The target is a DUF403 domain-containing protein from Rhodocyclales.

Target sequence, possibly a single domain: MTECAVHVVQSGLRHFLPACLFADRLLGVLRLVQCHRALCAGWSHTDVGHPCARDGVVSGLDEALASCRAASPARSDGAFVDEIEAGWQALLATRGQLSAEMAFLRHSRLIEQILGRIGLLAEQWPGLDREQDRLVSDYARQLPALAECLGQIRGMCCGVAAQGGCTAFKRTRLLFLCSSAQALLVTAYQCYRGIAPPVEALVARTATESLVHIVRAGFLRERVDYPVAAFYKTATESIDTVFAWIERIGADLKDSVGVNQE

Starting nanobody, numbered sequentially along the chain: QVQLQESGGGLVQPGGSLRLSCAASGFTFGDSIMSWVRQAPGEGREWVSSIFPSGITAYYADSVKGRFTIARDNVKNTLYLLMDSLKSDDTAVYYCARLGVNSRRTSWGQGTQVTVSS

Predicted starting complex, target first:
């Protein structure tokens, strides 16, 4: 291996950590947009949708976007943050005029943009080994997708609970979402083949499987008697475990690349 | 600085009971997912139980389900593990953990020894 090849590997690692930080900040924005989407849903005229809770999330999201901008490693990243902020401000400006369904769709479109940008971190990096590449894929693609899948379940099931029943269309969608969550979980667990999973992964699997069980056992029928606030809380807790797992993988990646500030 | 201090371990006979405590400081305890993890001699770490901020939602490993109860007191910033029907397989060092979130890493206590022996 020549000195030129060693330099290329070291240069790739130098660019990875700033990109990783930017993805971490985008994950923070993702989380808050998902929360705001739920608080603005039509079923959220209870404690879940209290105006004070929405105002706190709005302030947090403004701060998270500023943090993303400060962490932008390139001009294209700053331009992306500008795009997201514009979409976010447009949502705020029109939220009182949108139907609950349209508000949910507009938030979900913004979330998809953010997920797509985070997923770019999973492009190949010449300085990472095979195990690190798997962790990057889970960090940037599998687990953020799982969090969004659970967020979609949260929104739909809270709607089902508020209406007191599940339509045939919603039943089909919920079965697909449950199967998708289970598939994403299986894929993200492949990095632990032959080793004990960390506590964050075990808690997230348990919480996700419990949530899917609740949905399958109680939300796929014509009559549903489940408190909206209780399901919202349980689903939100499950999403929180996925983000704790994302944080663990992010920390493991940073440690393995050798940027240790001990 | 996050600090987690376990206590309540000791020697107990099979079928006995113990209550572990973990005193927490240096973070907002009431917002954190808290966990117990154990490590037997020569083994890897094994997740035991986790409890969510409200204290209502909790999950358990199959090996301890029905015998152990996790609880929290958000006023005293203390995590508990009530262990009943103890078996020799429960012998381990038990660690308190605060799960990482918002760019913060999972924090661990020093552990407390539980020995189940005749």
């Amino acid at each position: 291996m020549t000195e030129c090849a060693v330099h290329v590997v070291q240069s790739g690692l130098r660019h990875f950590l700033p990109a990783c930080l930017f993805a971490d900040r985008l994950l923070g924005v993702l989380r808050l947009v998902q929360c705001h989407r739920a608080l603005c849903a039509g079923w959220s005229h209870t404690d879940v949708g209290h105006p004070c809770a929405r105002d706190g999330v709005v302030s947090g999201l403004d701060e998270a976007l500023a943090s993303c901008r400060a962490a932008s490693p390139a001009r294209s990243d700053g331009a992306f943050v500008d795009e997201i902020e514009a979409g976010w401000q447009a949502l705020l400006a029109t939220r009182g005029q949108l139907s609950a369904e349209m508000a949910f769709l507009r938030h979900s479109r913004l979330i998809e943009q953010i997920l797509g940008r985070i997923g770019l971190l999973a492009e190949q990096w010449p300085g990472l080994d095979r195990e690190q590449d798997r962790l990057v894929s889970d960090y940037a693609r599998q687990l953020p997708a799982l969090a969004e899948c659970l967020g979609q379940i949260r929104g739909m099931c809270c709607g089902v609970a508020a209406q007191g029943g599940c339509t045939a269309f919603k039943r089909t969608r919920l079965l697909f979402l449950c199967s998708s969550a289970q598939a994403l979980l299986v894929t993200a667990y492949q990095c632990y083949r032959g080793i004990a999973p960390p506590v964050e992964a075990l808690v997230a699997r348990t919480a996700t499987e419990s949530l899917v069980h609740i949905v399958r056992a109680g939300f796929l029928r014509e009559r549903v008697d489940y408190p909206v606030a209780a399901f919202y809380k349980t689903a939100t807790e499950s999403i929180d475990t996925v983000f704790a797992w994302i944080e663990r993988i992010g920390a493991d990646l940073k440690d393995s690349v050798g940027v240790n500030q001990e | 600085q996050v600090q987690l201090q376990e206590s309540g371990g000791g020697l107990v006979q099979p079928g006995g009971s113990l209550r572990l405590s973990c005193a927490a400081s240096g973070f907002t305890f009431g917002d954190s997912i808290m966990s117990w993890v154990r490590q037997a001699p020569g083994e890897g770490r094994e997740w035991v139980s986790s409890i969510f901020p409200s204290g209502i939602t909790a999950y358990y490993a199959d090996s301890v389900k029905g015998r152990f109860t996790i609880a929290r007191d958000n006023v005293k910033n203390t995590l508990y593990l009530l262990m009943d029907s103890l078996k020799s397989d429960d012998t381990a060092v038990y660690y308190c953990a605060r799960l990482g979130v918002n760019s913060r890493r999972t924090s661990w206590g020093q552990g407390t020894q539980v020995t189940v022996s005749s």

All structures and outcomes here are computed, not measured, and reflect how a prediction model rates each variant's interface.

## Candidate 1: positions 31 and 102

We begin with D31->N + N102->R in the binder, a pair predicted to be strongly deleterious. In the starting design, our first parent, D31 in CDR1 has no stable contact, while N102 in CDR3 hydrogen-bonds to target R31. The variant cannot be placed reliably on the target, and we cannot yet tell which swap matters.

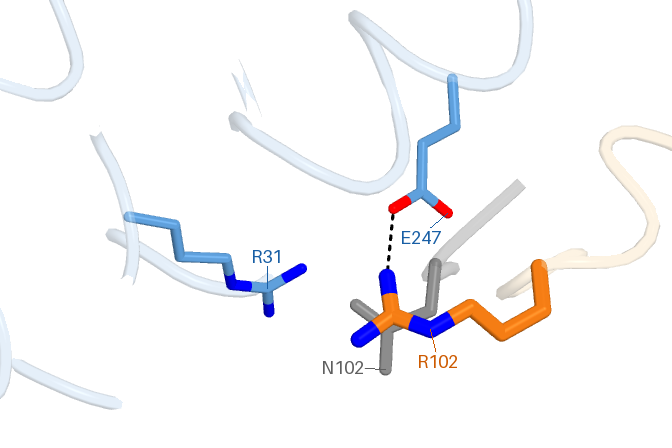
The N102->R swap near target R31 and E247, with the old side chain gray, the new one orange and target residues blue. Throughout, dashed lines are the polar contacts of just the one model drawn; some don't hold up in repeat predictions, and the text doesn't count them.

## Candidate 2: position 102 alone

Now take N102->R by itself. It also scores far below the parent, again with no trustworthy pose, so this swap is enough to cause the damage. Plausibly, replacing the hydrogen-bond partner of target R31 with a long, positively charged side chain is unfavorable in this version of the loop. We keep the starting design.

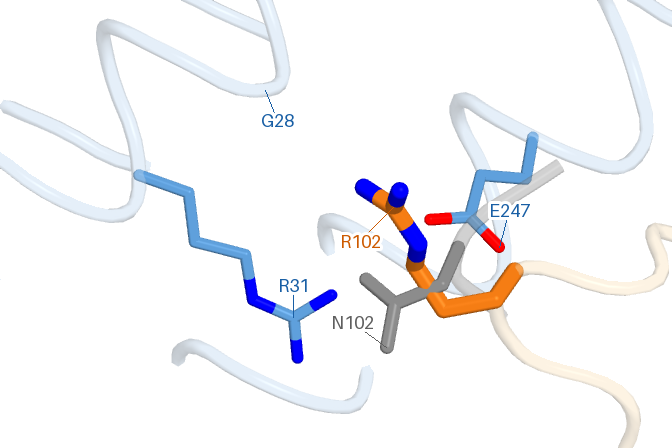
The N102->R swap with target G28, R31 and E247.

## Candidate 3: positions 59, 105 and 106

Y59->M + R105->K + T106->R underperforms in silico. Binder M59 retains the tyrosine's packing against target T206 and A207 and adds V203. Where binder R105 rests against target A251 and forms a salt bridge with D255, the lysine only grazes target N260. Binder R106 turns a hydrogen bond with target E200 into a salt bridge, but brings its positive charge close to target R248.

The whole binder also shifts, and its V37, S50 and S103 lose their respective contacts with target V199, V203 and D24. These losses may outweigh the new salt bridge, though no single swap can be blamed.

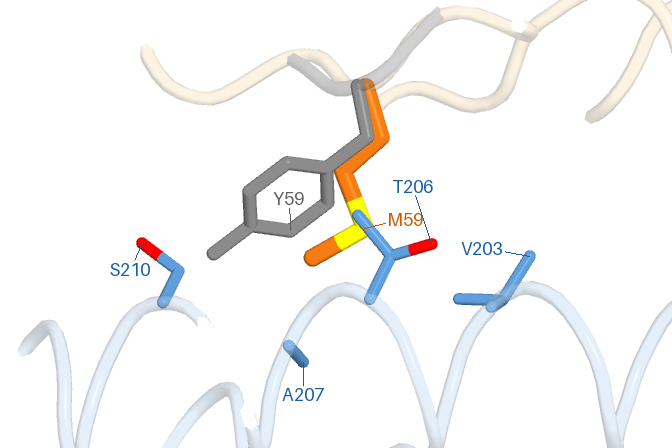
The Y59->M swap with target V203, T206, A207 and S210.

## Candidate 4: positions 52, 100 and 102

F52->M + G100->A + N102->R is predicted to be beneficial and becomes the parent. Binder M52 lies against target E237 and T241, as the phenylalanine does. Binder G100 only brushes the surface, whereas A100 nestles against target E200, E247 and R248 and makes a backbone hydrogen bond to E200. Binder position 102 trades its bond to target R31 for packing against E247. Elsewhere, binder T106 gains a hydrogen bond to target R248, and binder W108 loses contact with target V199.

Notice that the arginine that is deleterious alone is accommodated here. Perhaps alanine fills a small gap and stiffens the loop, repositioning the arginine, but we cannot separate its effect from the methionine's.

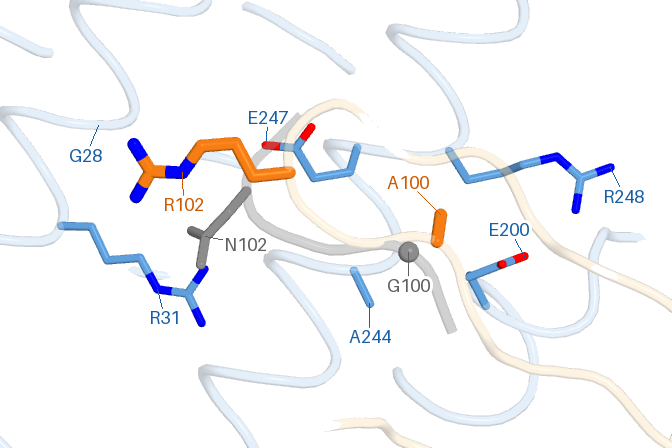
G100->A + N102->R with target R31, E200, E247 and R248.

## Candidate 5: positions 52, 101 and 105

M52->E + V101->T + R105->P scores far below the new parent. With no dependable pose, we reason from the old contacts. Glutamate at binder position 52 would put a negative charge against target E237, a likely source of repulsion. Proline would remove the salt bridge to target D255, while binder V101 has only a glancing contact with target E247 to lose. The parent stays.

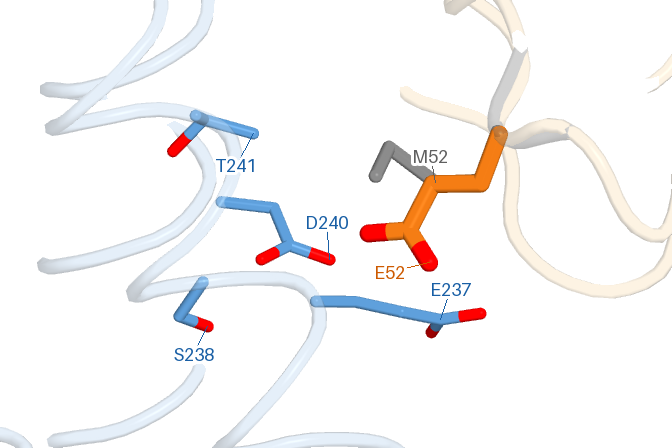
M52->E, laid onto the parent's pose, with target E237, D240 and T241.

## Candidate 6: positions 101 and 102

V101->S + R102->G is predicted to be neutral and is not kept. Serine, like valine, scarcely reaches target E247. Glycine replaces the arginine's packing against that glutamate with a backbone hydrogen bond, and binder A100 loses its packing there too. In this parent, the arginine side chain appears dispensable.

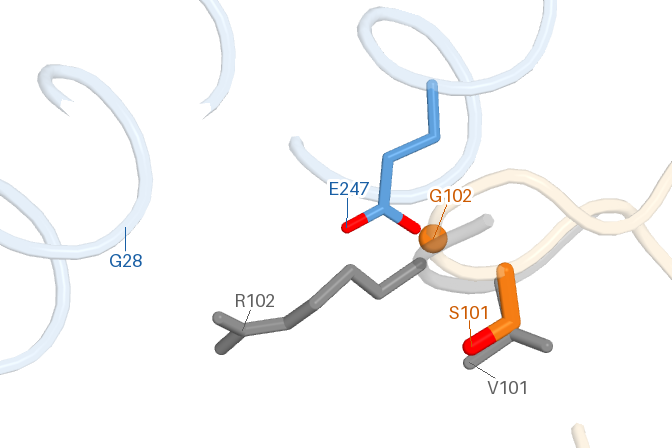
V101->S + R102->G with target G28 and E247.

## Candidate 7: positions 99, 105 and 106

L99->A + R105->I + T106->R underperforms severely in silico, and its placement is uncertain. In the parent, binder L99 covers target V199, E200 and V203, a largely hydrophobic patch that alanine is probably too small to fill. Isoleucine cannot keep the salt bridge to target D255. Binder T106 hydrogen-bonds to target E200 and R248, and an arginine there could repel the latter. Any of these may contribute, and none is carried forward.

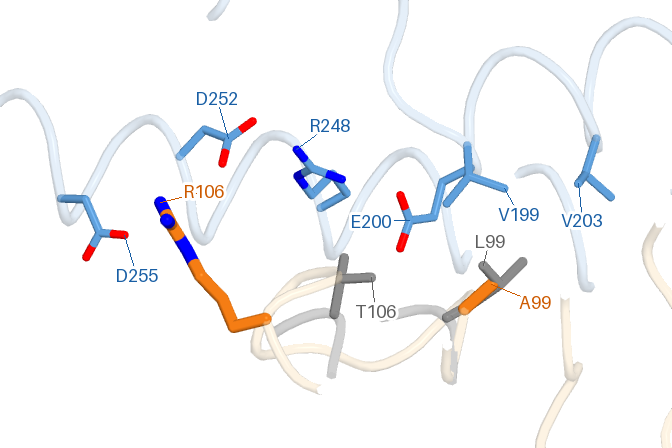
L99->A + T106->R, laid onto the parent's pose, with target V199, E200, V203 and R248.

## Candidate 8: position 56

The single swap I56->T in CDR2 scores above the parent and is kept. Isoleucine only skims target K233, while threonine hydrogen-bonds to it. Here the credit belongs to one swap, and the likely reason is that a hydroxyl gives the lysine's amino group a partner that a hydrocarbon cannot provide.

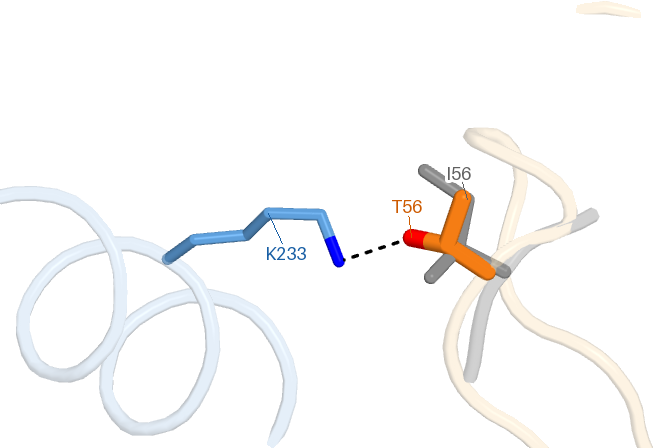
The I56->T swap beside target K233.

## Candidate 9: positions 101 and 104

V101->T + R104->G outperforms the parent in silico and replaces it. The swapped residues' own contacts don't explain why: binder position 101 still just grazes target E247, and 104 has no persistent contact before or after. Between them, however, binder R102 gains a salt bridge and packing with target E247, plus a hydrogen bond to the backbone of target D24. One or both swaps may let CDR3 settle so that it presents this arginine better.

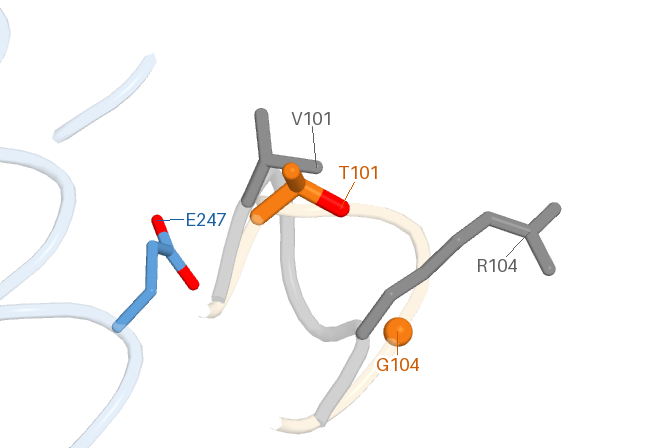
V101->T + R104->G with target E247.

## Candidate 10: position 35

S35->W in CDR1 is predicted to be highly deleterious and is dropped. The small serine sits just within reach of target V199, and with tryptophan no convincing pose emerges. Although a large aromatic ring could suit a valine chemically, there is probably no room for it here.

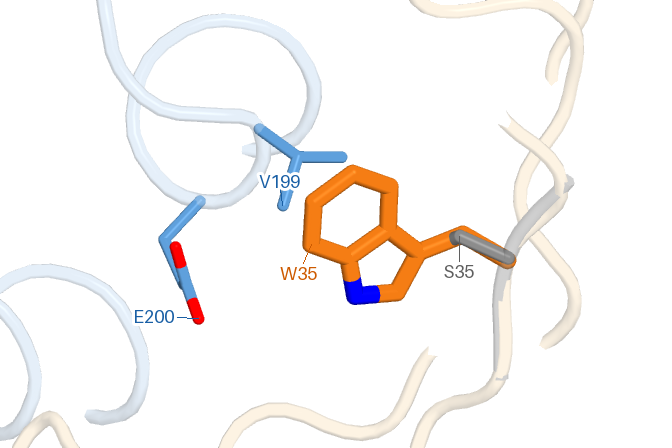
S35->W, laid onto the parent's pose, with target V199 and E200.

## Candidate 11: positions 50, 102 and 106

S50->N + R102->Y + T106->A scores far below the parent, with no reliable pose to inspect. Binder S50 sits against target V203, where the larger asparagine may fit poorly. Binder R102 forms salt bridges with target D24 and E247, which tyrosine cannot do. Alanine removes the hydroxyl that binder T106 offers to target E200. With all three sites disturbed, we cannot apportion the loss.

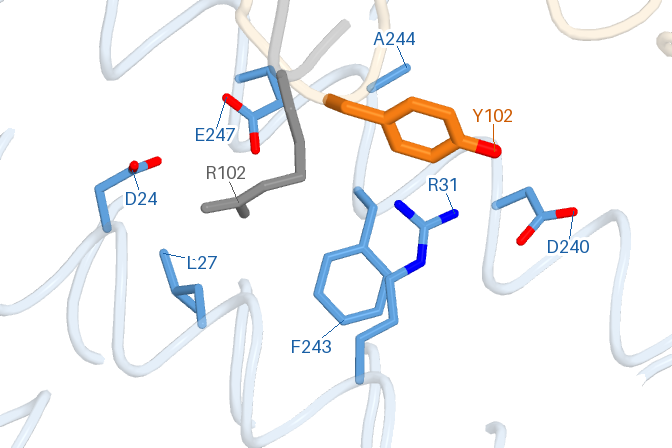
R102->Y, laid onto the parent's pose, with target D24, L27, R31 and E247.

## Candidate 12: positions 56 and 102

T56->D + R102->Y underperforms in silico, so the parent stands. Binder D56 converts the hydrogen bond with target K233 into a salt bridge, but its neighbors S54 and T57 lose hydrogen bonds to target E237 and K233, respectively. Binder Y102 still leans on target E247, without the arginine's salt bridges or its bond to the backbone of target D24. The added charge pair seems not to repay these losses, though either swap could be responsible.

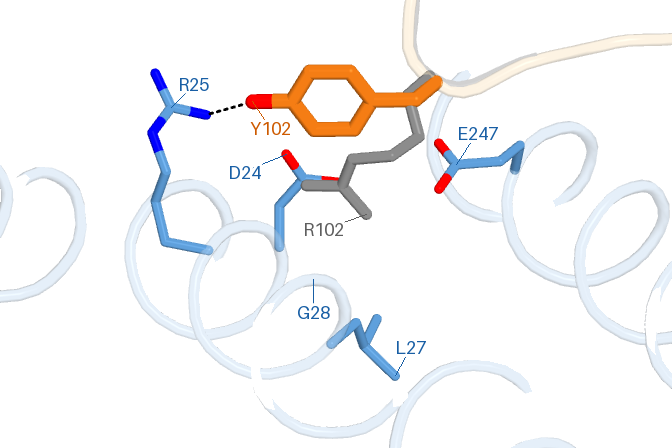
The R102->Y swap with target D24, R25 and E247.

## Candidate 13: lysine at 102

R102->K is predicted to be neutral. Lysine reproduces the salt bridges to target D24 and E247, the bond to the D24 backbone and the packing against E247. It also avoids the arginine's close approach to positively charged target R25, with no evident gain. Either long, positive side chain appears to serve, and the parent keeps arginine.

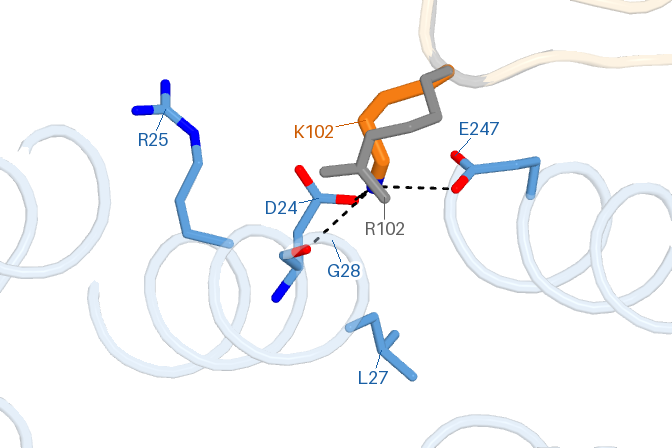
The R102->K swap with target D24, R25 and E247.

## Candidate 14: positions 31 and 105

D31->N + R105->P scores about level with the parent and is not adopted. Binder position 31 has no lasting contact either way. Proline gives up the salt bridge to target D255 and only brushes A251, so that bridge seems to matter little. Looking back at candidate 5, both R105->P and V101->T are tolerated in later designs, leaving M52->E as the main suspect.

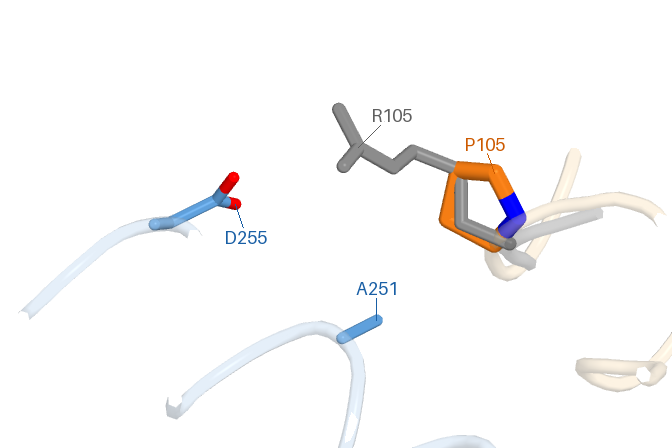
The R105->P swap with target A251 and D255.

## The resulting design

The best design overall is candidate 9, which scores far above the start and has a confidently predicted interface. It carries F52->M + I56->T + G100->A + V101->T + N102->R + R104->G.

Final sequence: QVQLQESGGGLVQPGGSLRLSCAASGFTFGDSIMSWVRQAPGEGREWVSSIMPSGTTAYYADSVKGRFTIARDNVKNTLYLLMDSLKSDDTAVYYCARLATRSGRTSWGQGTQVTVSS

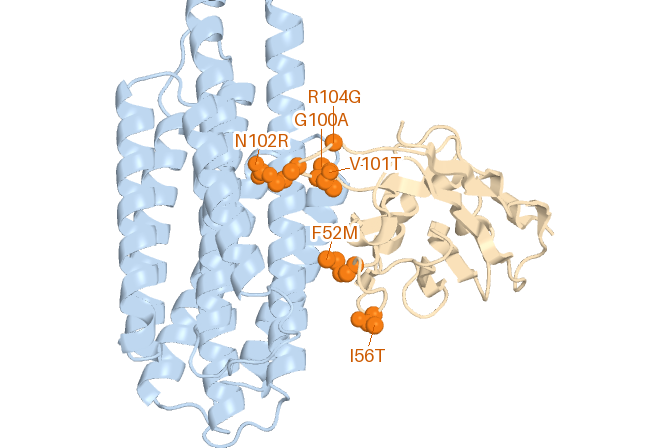
The final complex, with the target pale blue, the binder pale orange and side chains that differ from the start as orange spheres.

So what does this target want? The predictions favor hydrophobic cover for the target helix running from V199 to A207, supplied by binder V37, W47, Y59 and L99, with small serines at 35 and 50. In CDR2, they favor an uncharged packing residue at 52 against target E237 and T241, and hydroxyl side chains at binder positions 54, 56 and 57 for hydrogen bonds to target K233 and E237.

In CDR3, the favored design meets target E200 with binder A100 and T106, and reaches target D24 and E247 with arginine or lysine at binder position 102. That preference depends on context: arginine is deleterious alone in the starting design, and forms its salt bridges in designs that also carry M52, A100, T101 and G104. Binder positions 31 and 105 look more permissive.

The predictions argue most directly against tryptophan at binder position 35. Less certainly, because those swaps come in groups, they disfavor acidic residues at 52 and 56, asparagine at 50, alanine at 99, tyrosine at 102, and arginine or alanine in place of T106.